# Designing a nanobody against ribosomal protein bL17m

The target is large ribosomal subunit protein bL17m from Geodia barretti.

Target sequence: MRHGWKFRRLGRDTVHRRALLKNLATALIKHERIVTTLAKAKELRRVGDKMITLGKRNTPGSRAEAECWMREHSLVPKLFGELSLRYEGRAGGYTRLLHIPNRVGDNAKMAVVELVDNS

Starting nanobody, numbered sequentially along its chain: QVQLVESGGGLVQAGDSLRLSCAASGRTSDILAMAWFRQAPGKEREFVAAINSVLRSTYYADSVRGRFTISKDNAKNTVNLRMNSLKSEDTAIYYCAATTMAIIDGYATPELYNYWGQGTQVTVSS

Predicted structure:
Amino acid sequence: MRHGWKFRRLGRDTVHRRALLKNLATALIKHERIVTTLAKAKELRRVGDKMITLGKRNTPGSRAEAECWMREHSLVPKLFGELSLRYEGRAGGYTRLLHIPNRVGDNAKMAVVELVDNS
Amino acid sequence: QVQLVESGGGLVQAGDSLRLSCAASGRTSDILAMAWFRQAPGKEREFVAAINSVLRSTYYADSVRGRFTISKDNAKNTVNLRMNSLKSEDTAIYYCAATTMAIIDGYATPELYNYWGQGTQVTVSS
């Protein structure tokens, strides 16, 4: 019962985090290689892999979900066409994370997130 | 592939203003961010300002915030740096830089920029 009163953390923080993740996912699918903090990169990997999985699944439901994530609707055809074909033979792990030097100033840990080369 | 040419440098007095321009040519549609860096004699190259097309935002080093303004003229593929209230500490070679990487964070890291201009000298006399 006490754990039941702990609602999902909703409100402005959740809305901002979701908006941030949509922006990151959009940038990753569009540019296929992005630079951000390590913390954001770890979350993005999960979302990025999901986007590729949605494209490979290619159902009306997976297309609707992809449309909710992409800020640029022109990227939905990319997910279901080019990227789906590129990763057809791969069972998972469509993104990778590369550590890069810490950011000057606050010494934040930084990373590159990119779509893996399936060559 | 992309060439950057800076202009507008020169000798000015402390307190004066100056406008630097950076014209980009070549495959400019691939550029996702542009920045200004500077290097004073005997010092390492330091970040000045950046404009990021992915986030549609501008960034400034603390030392220039409130005095310098970066802007982009999309029609000319030109990035400008308006420098107000110049100080002798602003004396440096100013470099325009551009990247085809989608930088969400880390815009001040020179290693993330693929293309560099030859630089333009700004000298501020006291």

However reasonable they seem, all structures and binding effects here are computed, not measured.

## CDR2 and the middle of CDR3

Problem 1. What happens when the binder changes V to G at position 54, in CDR2?

Solution. Computed binding goes down, and the starting design remains the baseline. V54 only grazes target A27 and H31, yet with glycine the complex cannot be modelled reliably. Losing the side chain may remove a little nonpolar cover or loosen CDR2.

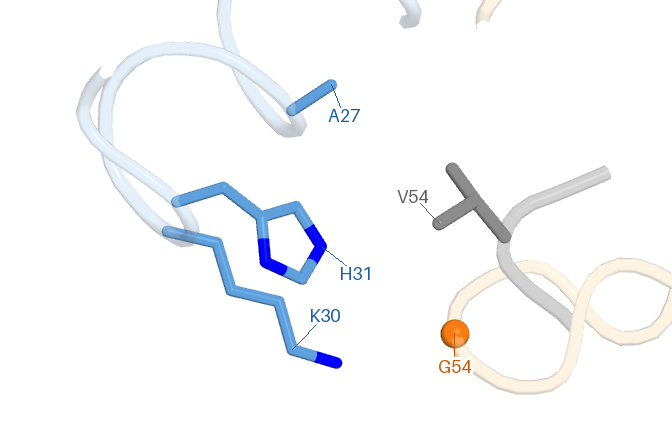
V to G at position 54, with the old side chain in gray, the new residue in orange, and target A27, K30 and H31 in blue. Each close-up shows one of several predicted models, with close polar atoms joined by dashes; a bond that most other predictions lack is treated as absent in the text.

Problem 2. How does D to Y at position 105, in CDR3, fare?

Solution. It is predicted to be very harmful and is dropped. D105 forms salt bridges with target K40 and R103, hydrogen-bonds to T36 and the V35 backbone, and rests against T36 and T37. Tyrosine yields no trustworthy structure, plausibly because a bulky neutral ring cannot replace a compact carboxylate near positive charges.

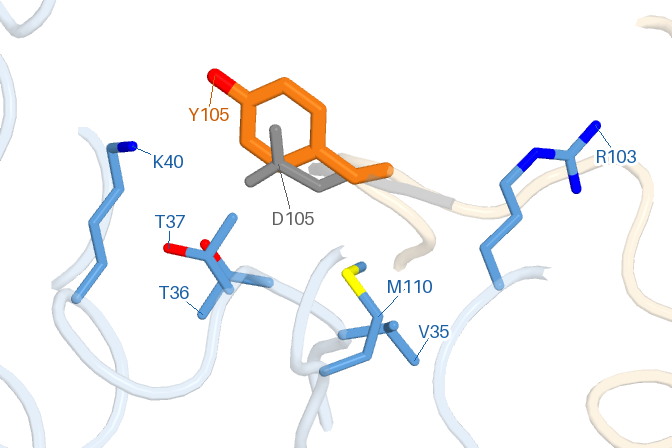
D to Y at position 105, near target T36, T37, K40 and R103.

Problem 3. Next door, what does I to L at position 104 do?

Solution. Computed binding goes up, and L104 enters the baseline. Isoleucine lies against target L24, I34 and T36, whereas leucine meets A27 and I34, keeping the backbone hydrogen bond to V35. Binder M101 gains contact with target R33 and V112, and binder A102 gains a backbone bond to R33, although D105 loses its salt bridge to target R103. Moving the side chain's branch point may seat CDR3 better along the target strand.

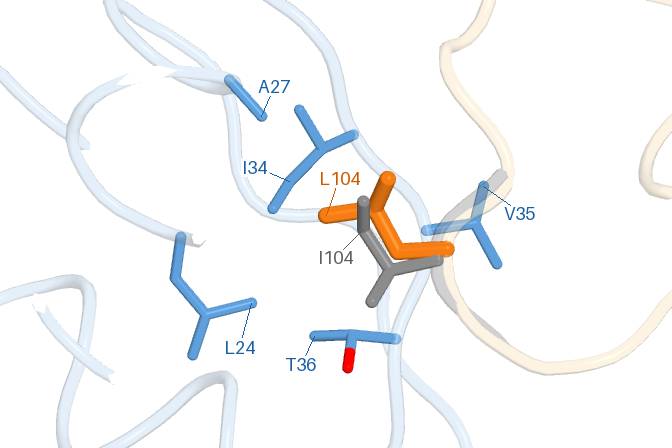
I to L at position 104, among target L24, A27, I34 and T36.

## The target's P101 loop, H31 and K40

Problem 4. Farther along CDR3, what follows from T to Q at position 109?

Solution. The mutation is predicted to stabilize the complex and is kept. Threonine simply touches target P101. Glutamine hydrogen-bonds to the backbone of P101 and N102 and leans on R103, so its longer reach probably brings a polar group within range of this loop.

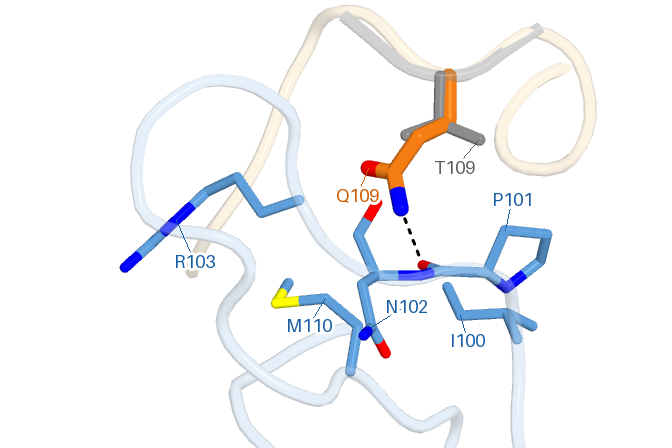
T to Q at position 109, beside target P101, N102 and R103.

Problem 5. Back in CDR2, how does V to N at position 54 compare with the baseline?

Solution. It is far inferior by the score and is discarded. Valine makes only glancing contact with target H31, and the asparagine variant has no dependable placement. The site may prefer a nonpolar group, but so faint a contact does not explain the size of the loss.

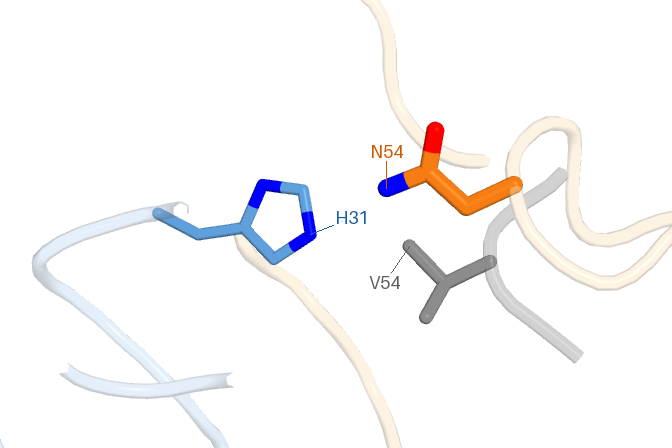
V to N at position 54, next to target H31.

Problem 6. What is the effect of D to V at position 105?

Solution. This step is expected to hurt, so D105 stays. In the current baseline, aspartate again pairs with both target K40 and R103. Valine touches target T36 and M110 but makes none of the salt bridges or hydrogen bonds, and nonpolar contact seems a poor substitute for them.

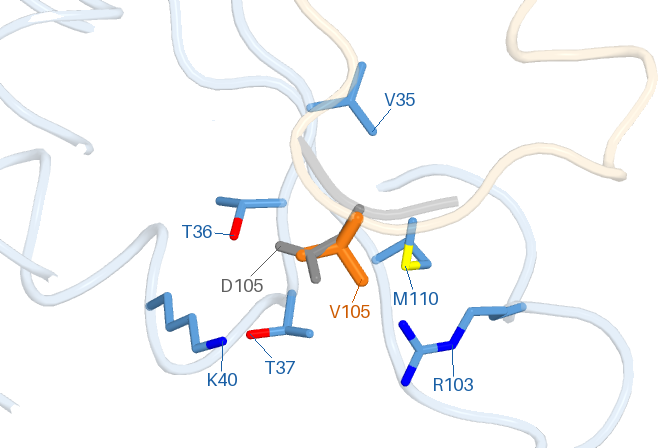
D to V at position 105, with target T36, K40, R103 and M110.

Problem 7. What if CDR3 takes both G to F at position 106 and Y to M at position 107?

Solution. Computed binding goes down sharply, and the pair is rejected. G106 skims target R103 and M110, while F106 skims only R103. M107 reaches target M110, where Y107 has no lasting contact, and binder E111 loses contact with target P101. These small shifts neither explain the drop nor show which mutation causes it.

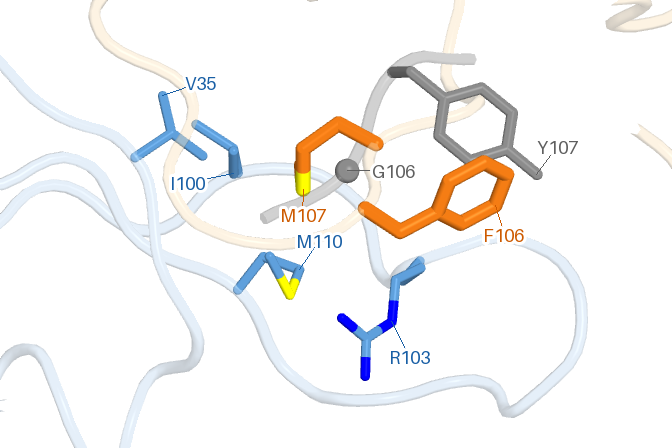
G to F at position 106 and Y to M at position 107, near target I100, R103 and M110.

Problem 8. What if G to F at position 106 comes with E to I at position 111, also in CDR3?

Solution. The pair is predicted to be helpful, and both mutations join the baseline. The F106 backbone hydrogen-bonds to target R103, while I111 has less contact with target P101 than E111 does. Binder Y107 now settles against target I100 and P101 and bonds to the P101 backbone. This may outweigh two lost hydrogen bonds, from D105 to target V35 and from Q109 to target P101. This step alone cannot divide the credit between the mutations.

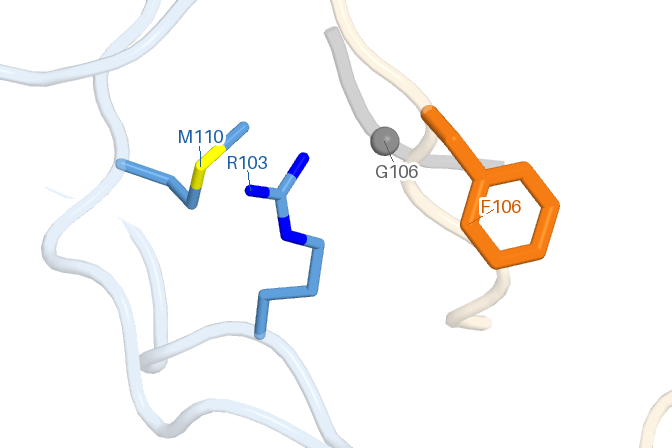
G to F at position 106, beside target R103 and M110.

## Around target H31 and the V35 strand

Problem 9. Late in CDR3, how does L to W at position 112 turn out?

Solution. It is predicted to destabilize the complex greatly, so leucine remains. L112 sits against target V35, an aliphatic pairing, and the tryptophan variant gives no reliable model. The much larger indole may not fit there.

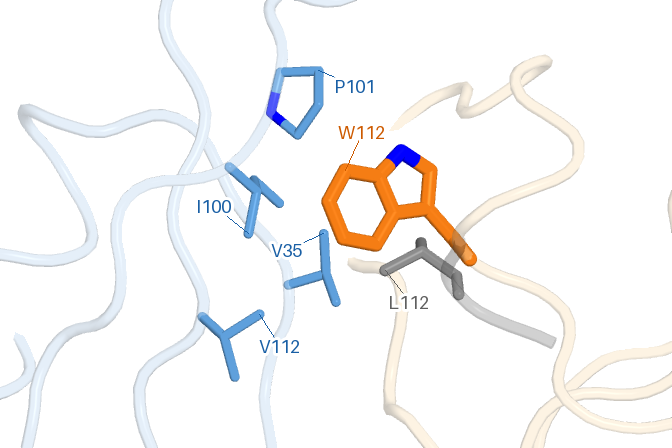
L to W at position 112, with target V35, I100, P101 and V112.

Problem 10. What comes of combining V to Y at position 54 with Y to R at position 107?

Solution. The combination is expected to hurt badly and is not kept. In this baseline, V54 rests on target H31, and Y107 contacts target I100, P101, R103 and M110. The variant cannot be placed with confidence. Tyrosine might crowd H31, or arginine might be repelled by R103, but the two effects are not separated.

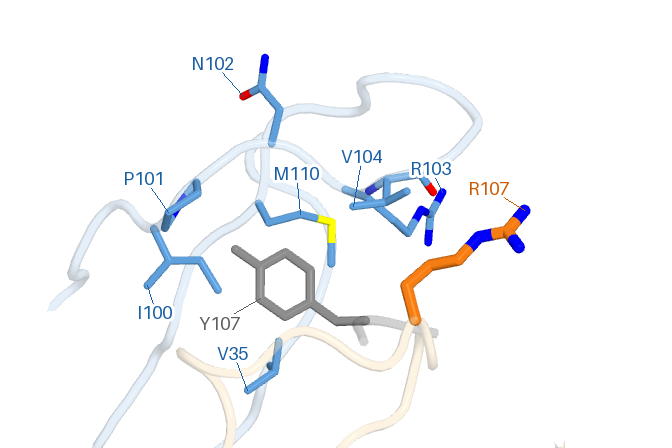
Y to R at position 107, among target I100, P101, R103 and M110.

Problem 11. In CDR1, what does L to Y at position 32 bring?

Solution. Computed binding goes down steeply, leaving the baseline unchanged. L32 lies against target H31, while tyrosine leaves the binding arrangement uncertain. A longer, stiffer side chain with a polar tip may be hard to accommodate beside this helix.

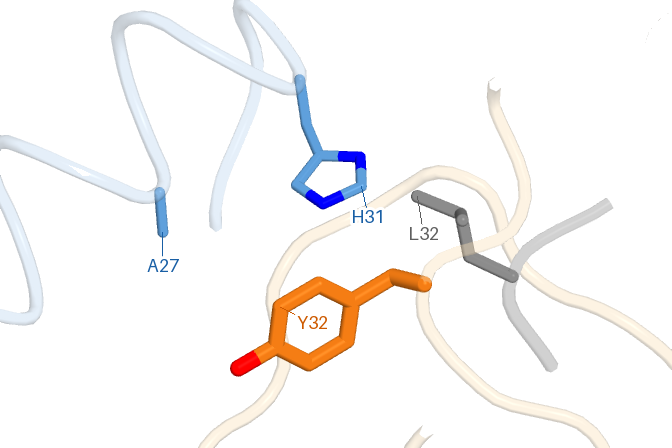
L to Y at position 32, near target A27 and H31.

Problem 12. How do A to F at position 102 and N to Y at position 114, both in CDR3, perform together?

Solution. They are predicted to be harmless but bring no clear gain, so the baseline stands. F102 keeps alanine's contacts with target H31 and I34 and its backbone bonds to R33 and V35, and also reaches A27. Y114 lies against target R33 and hydrogen-bonds to it, whereas N114 hardly meets it. Elsewhere, D105 regains its backbone bond to target V35, but I103 loses contact with V35 and Q109 loses its bond to target N102. These and other shifts may cancel out.

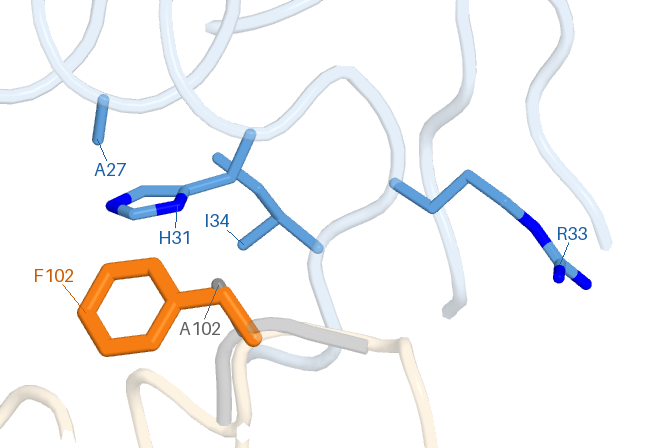
A to F at position 102, with target A27, H31, R33 and I34.

Problem 13. What results from M to E at position 101, in CDR3, plus D to V at position 105?

Solution. This variant is far inferior by the score and is set aside. M101 covers target R33, V35 and V112, while D105 bonds to target T36 and pairs with K40. No credible complex emerges after the change. Valine at 105 is already unfavorable alone in step 6, and a charge beside two target valines may add to the cost, though E101 is never tested separately.

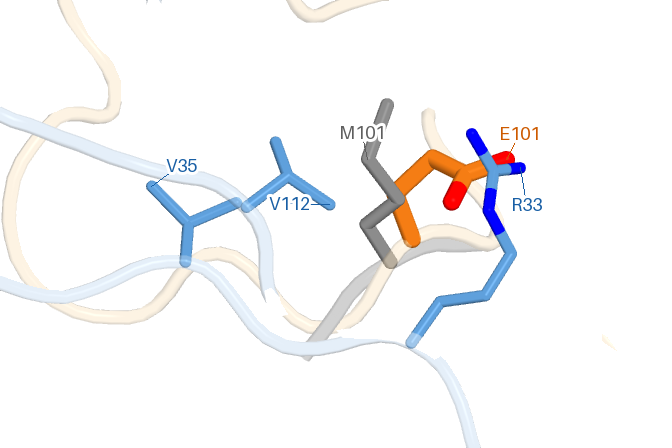
M to E at position 101, laid onto the earlier design's pose, with target R33, V35 and V112.

Problem 14. What does A to L at position 102 do?

Solution. The mutation is predicted to be very harmful, and alanine is retained. Leucine preserves the contacts with target H31 and I34 and the backbone bonds to R33 and V35. Binder L104 shifts from target A27 to T36, and Q109 loses its bond to target N102. Both shifts also occur in step 12, with the larger phenylalanine, so neither the contacts nor size alone explains the result.

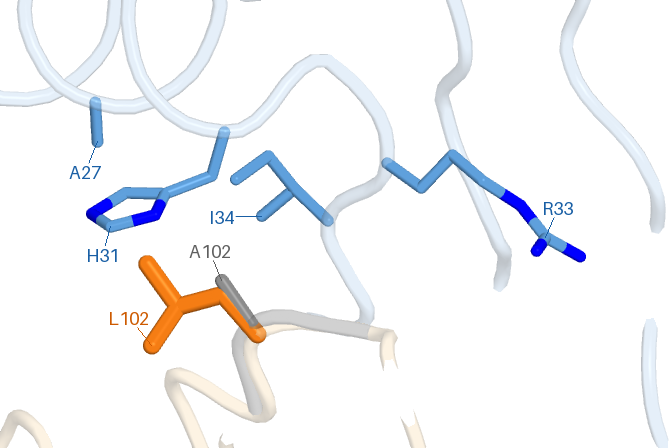
A to L at position 102, beside target A27, H31, R33 and I34.

## CDR3 positions 105 to 107

Problem 15. What happens with F to G at position 106, which restores the starting residue?

Solution. Computed binding goes down, so F106 stays. With glycine, the backbone bond to target R103 fades to a light touch, and Y107 loses its hold on target I100 and P101, although D105 recovers its backbone bond to target V35. This step isolates position 106 and suggests that phenylalanine acts indirectly, favoring a loop shape that presents Y107 to the target.

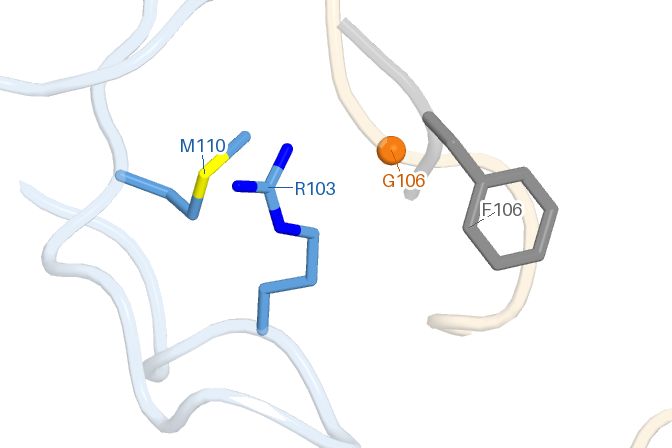
F to G at position 106, near target R103 and M110.

Problem 16. How does the design respond to Y to L at position 107?

Solution. The change is predicted to destabilize the complex severely and is rejected. Y107 spans target I100, P101, R103 and M110 and hydrogen-bonds to the P101 backbone, while the leucine variant finds no convincing fit. Leucine lacks both the broad ring and the hydroxyl, so being hydrophobic is apparently not enough.

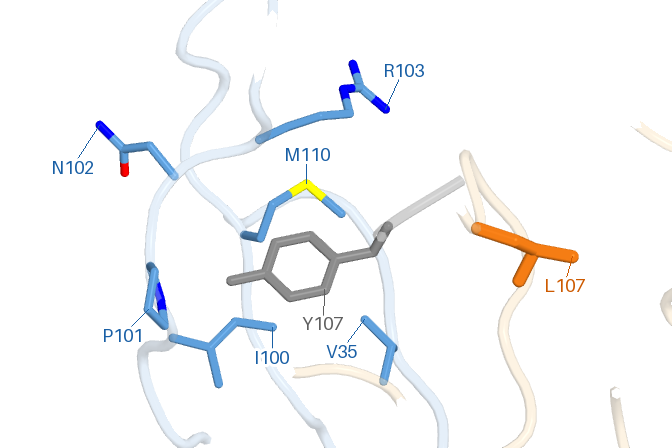
Y to L at position 107, among target I100, P101, R103 and M110.

Problem 17. On the present baseline, what is the effect of D to Y at position 105?

Solution. It is expected to hurt greatly, as in step 2, and is dropped. D105 now has a salt bridge only to target K40, along with its bond to T36 and contact with T36 and T37. Tyrosine again produces no reliable structure, suggesting that the small acidic side chain matters even without target R103 as a partner.

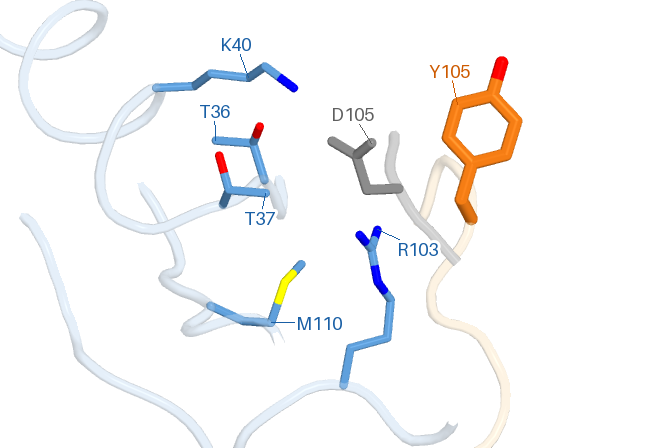
D to Y at position 105, with target T36, T37, K40 and R103.

## The whole interface

The best design carries I to L at position 104, G to F at position 106, T to Q at position 109 and E to I at position 111. It is far superior to the start by the score, and its interface is predicted with confidence.

Final sequence: QVQLVESGGGLVQAGDSLRLSCAASGRTSDILAMAWFRQAPGKEREFVAAINSVLRSTYYADSVRGRFTISKDNAKNTVNLRMNSLKSEDTAIYYCAATTMAILDFYAQPILYNYWGQGTQVTVSS

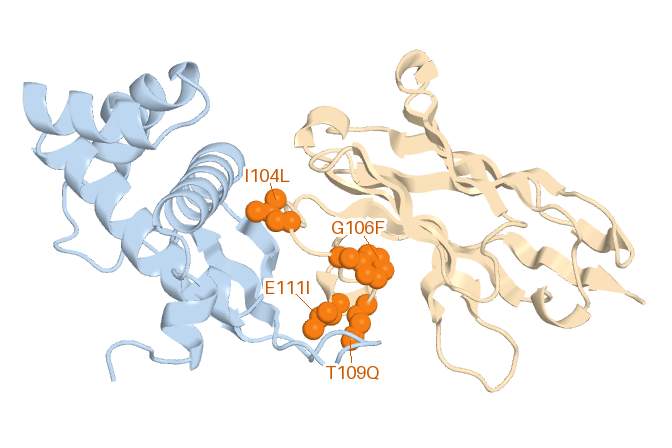
The final complex, with the target in pale blue, the binder in pale orange, and side chains that differ from the start as orange spheres.

The predictions favor a CDR3 that pairs with the target strand, using the backbones of binder A102 and L104 to bond to target R33 and V35. Nonpolar side chains surround this pairing: binder M101, I103 and L112 cover target V35, and leucine is preferred to isoleucine at 104. Position 105 calls for a small acidic residue facing target T36 and K40.

Against the target's P101 loop, the models favor tyrosine at binder position 107, apparently supported by phenylalanine at 106, and glutamine at 109 to reach the target backbone. The separate value of I111 is unknown. Beside target H31, they favor the modest aliphatic side chains of binder L32 and V54.

The predictions argue against tyrosine at 32 or 105, tryptophan at 112, valine at 105, glycine or asparagine at 54, glycine at 106, and leucine at 102 or 107. Even a lightly touching residue can be costly to replace, so each mutation is best judged by its modelled effect on the whole interface.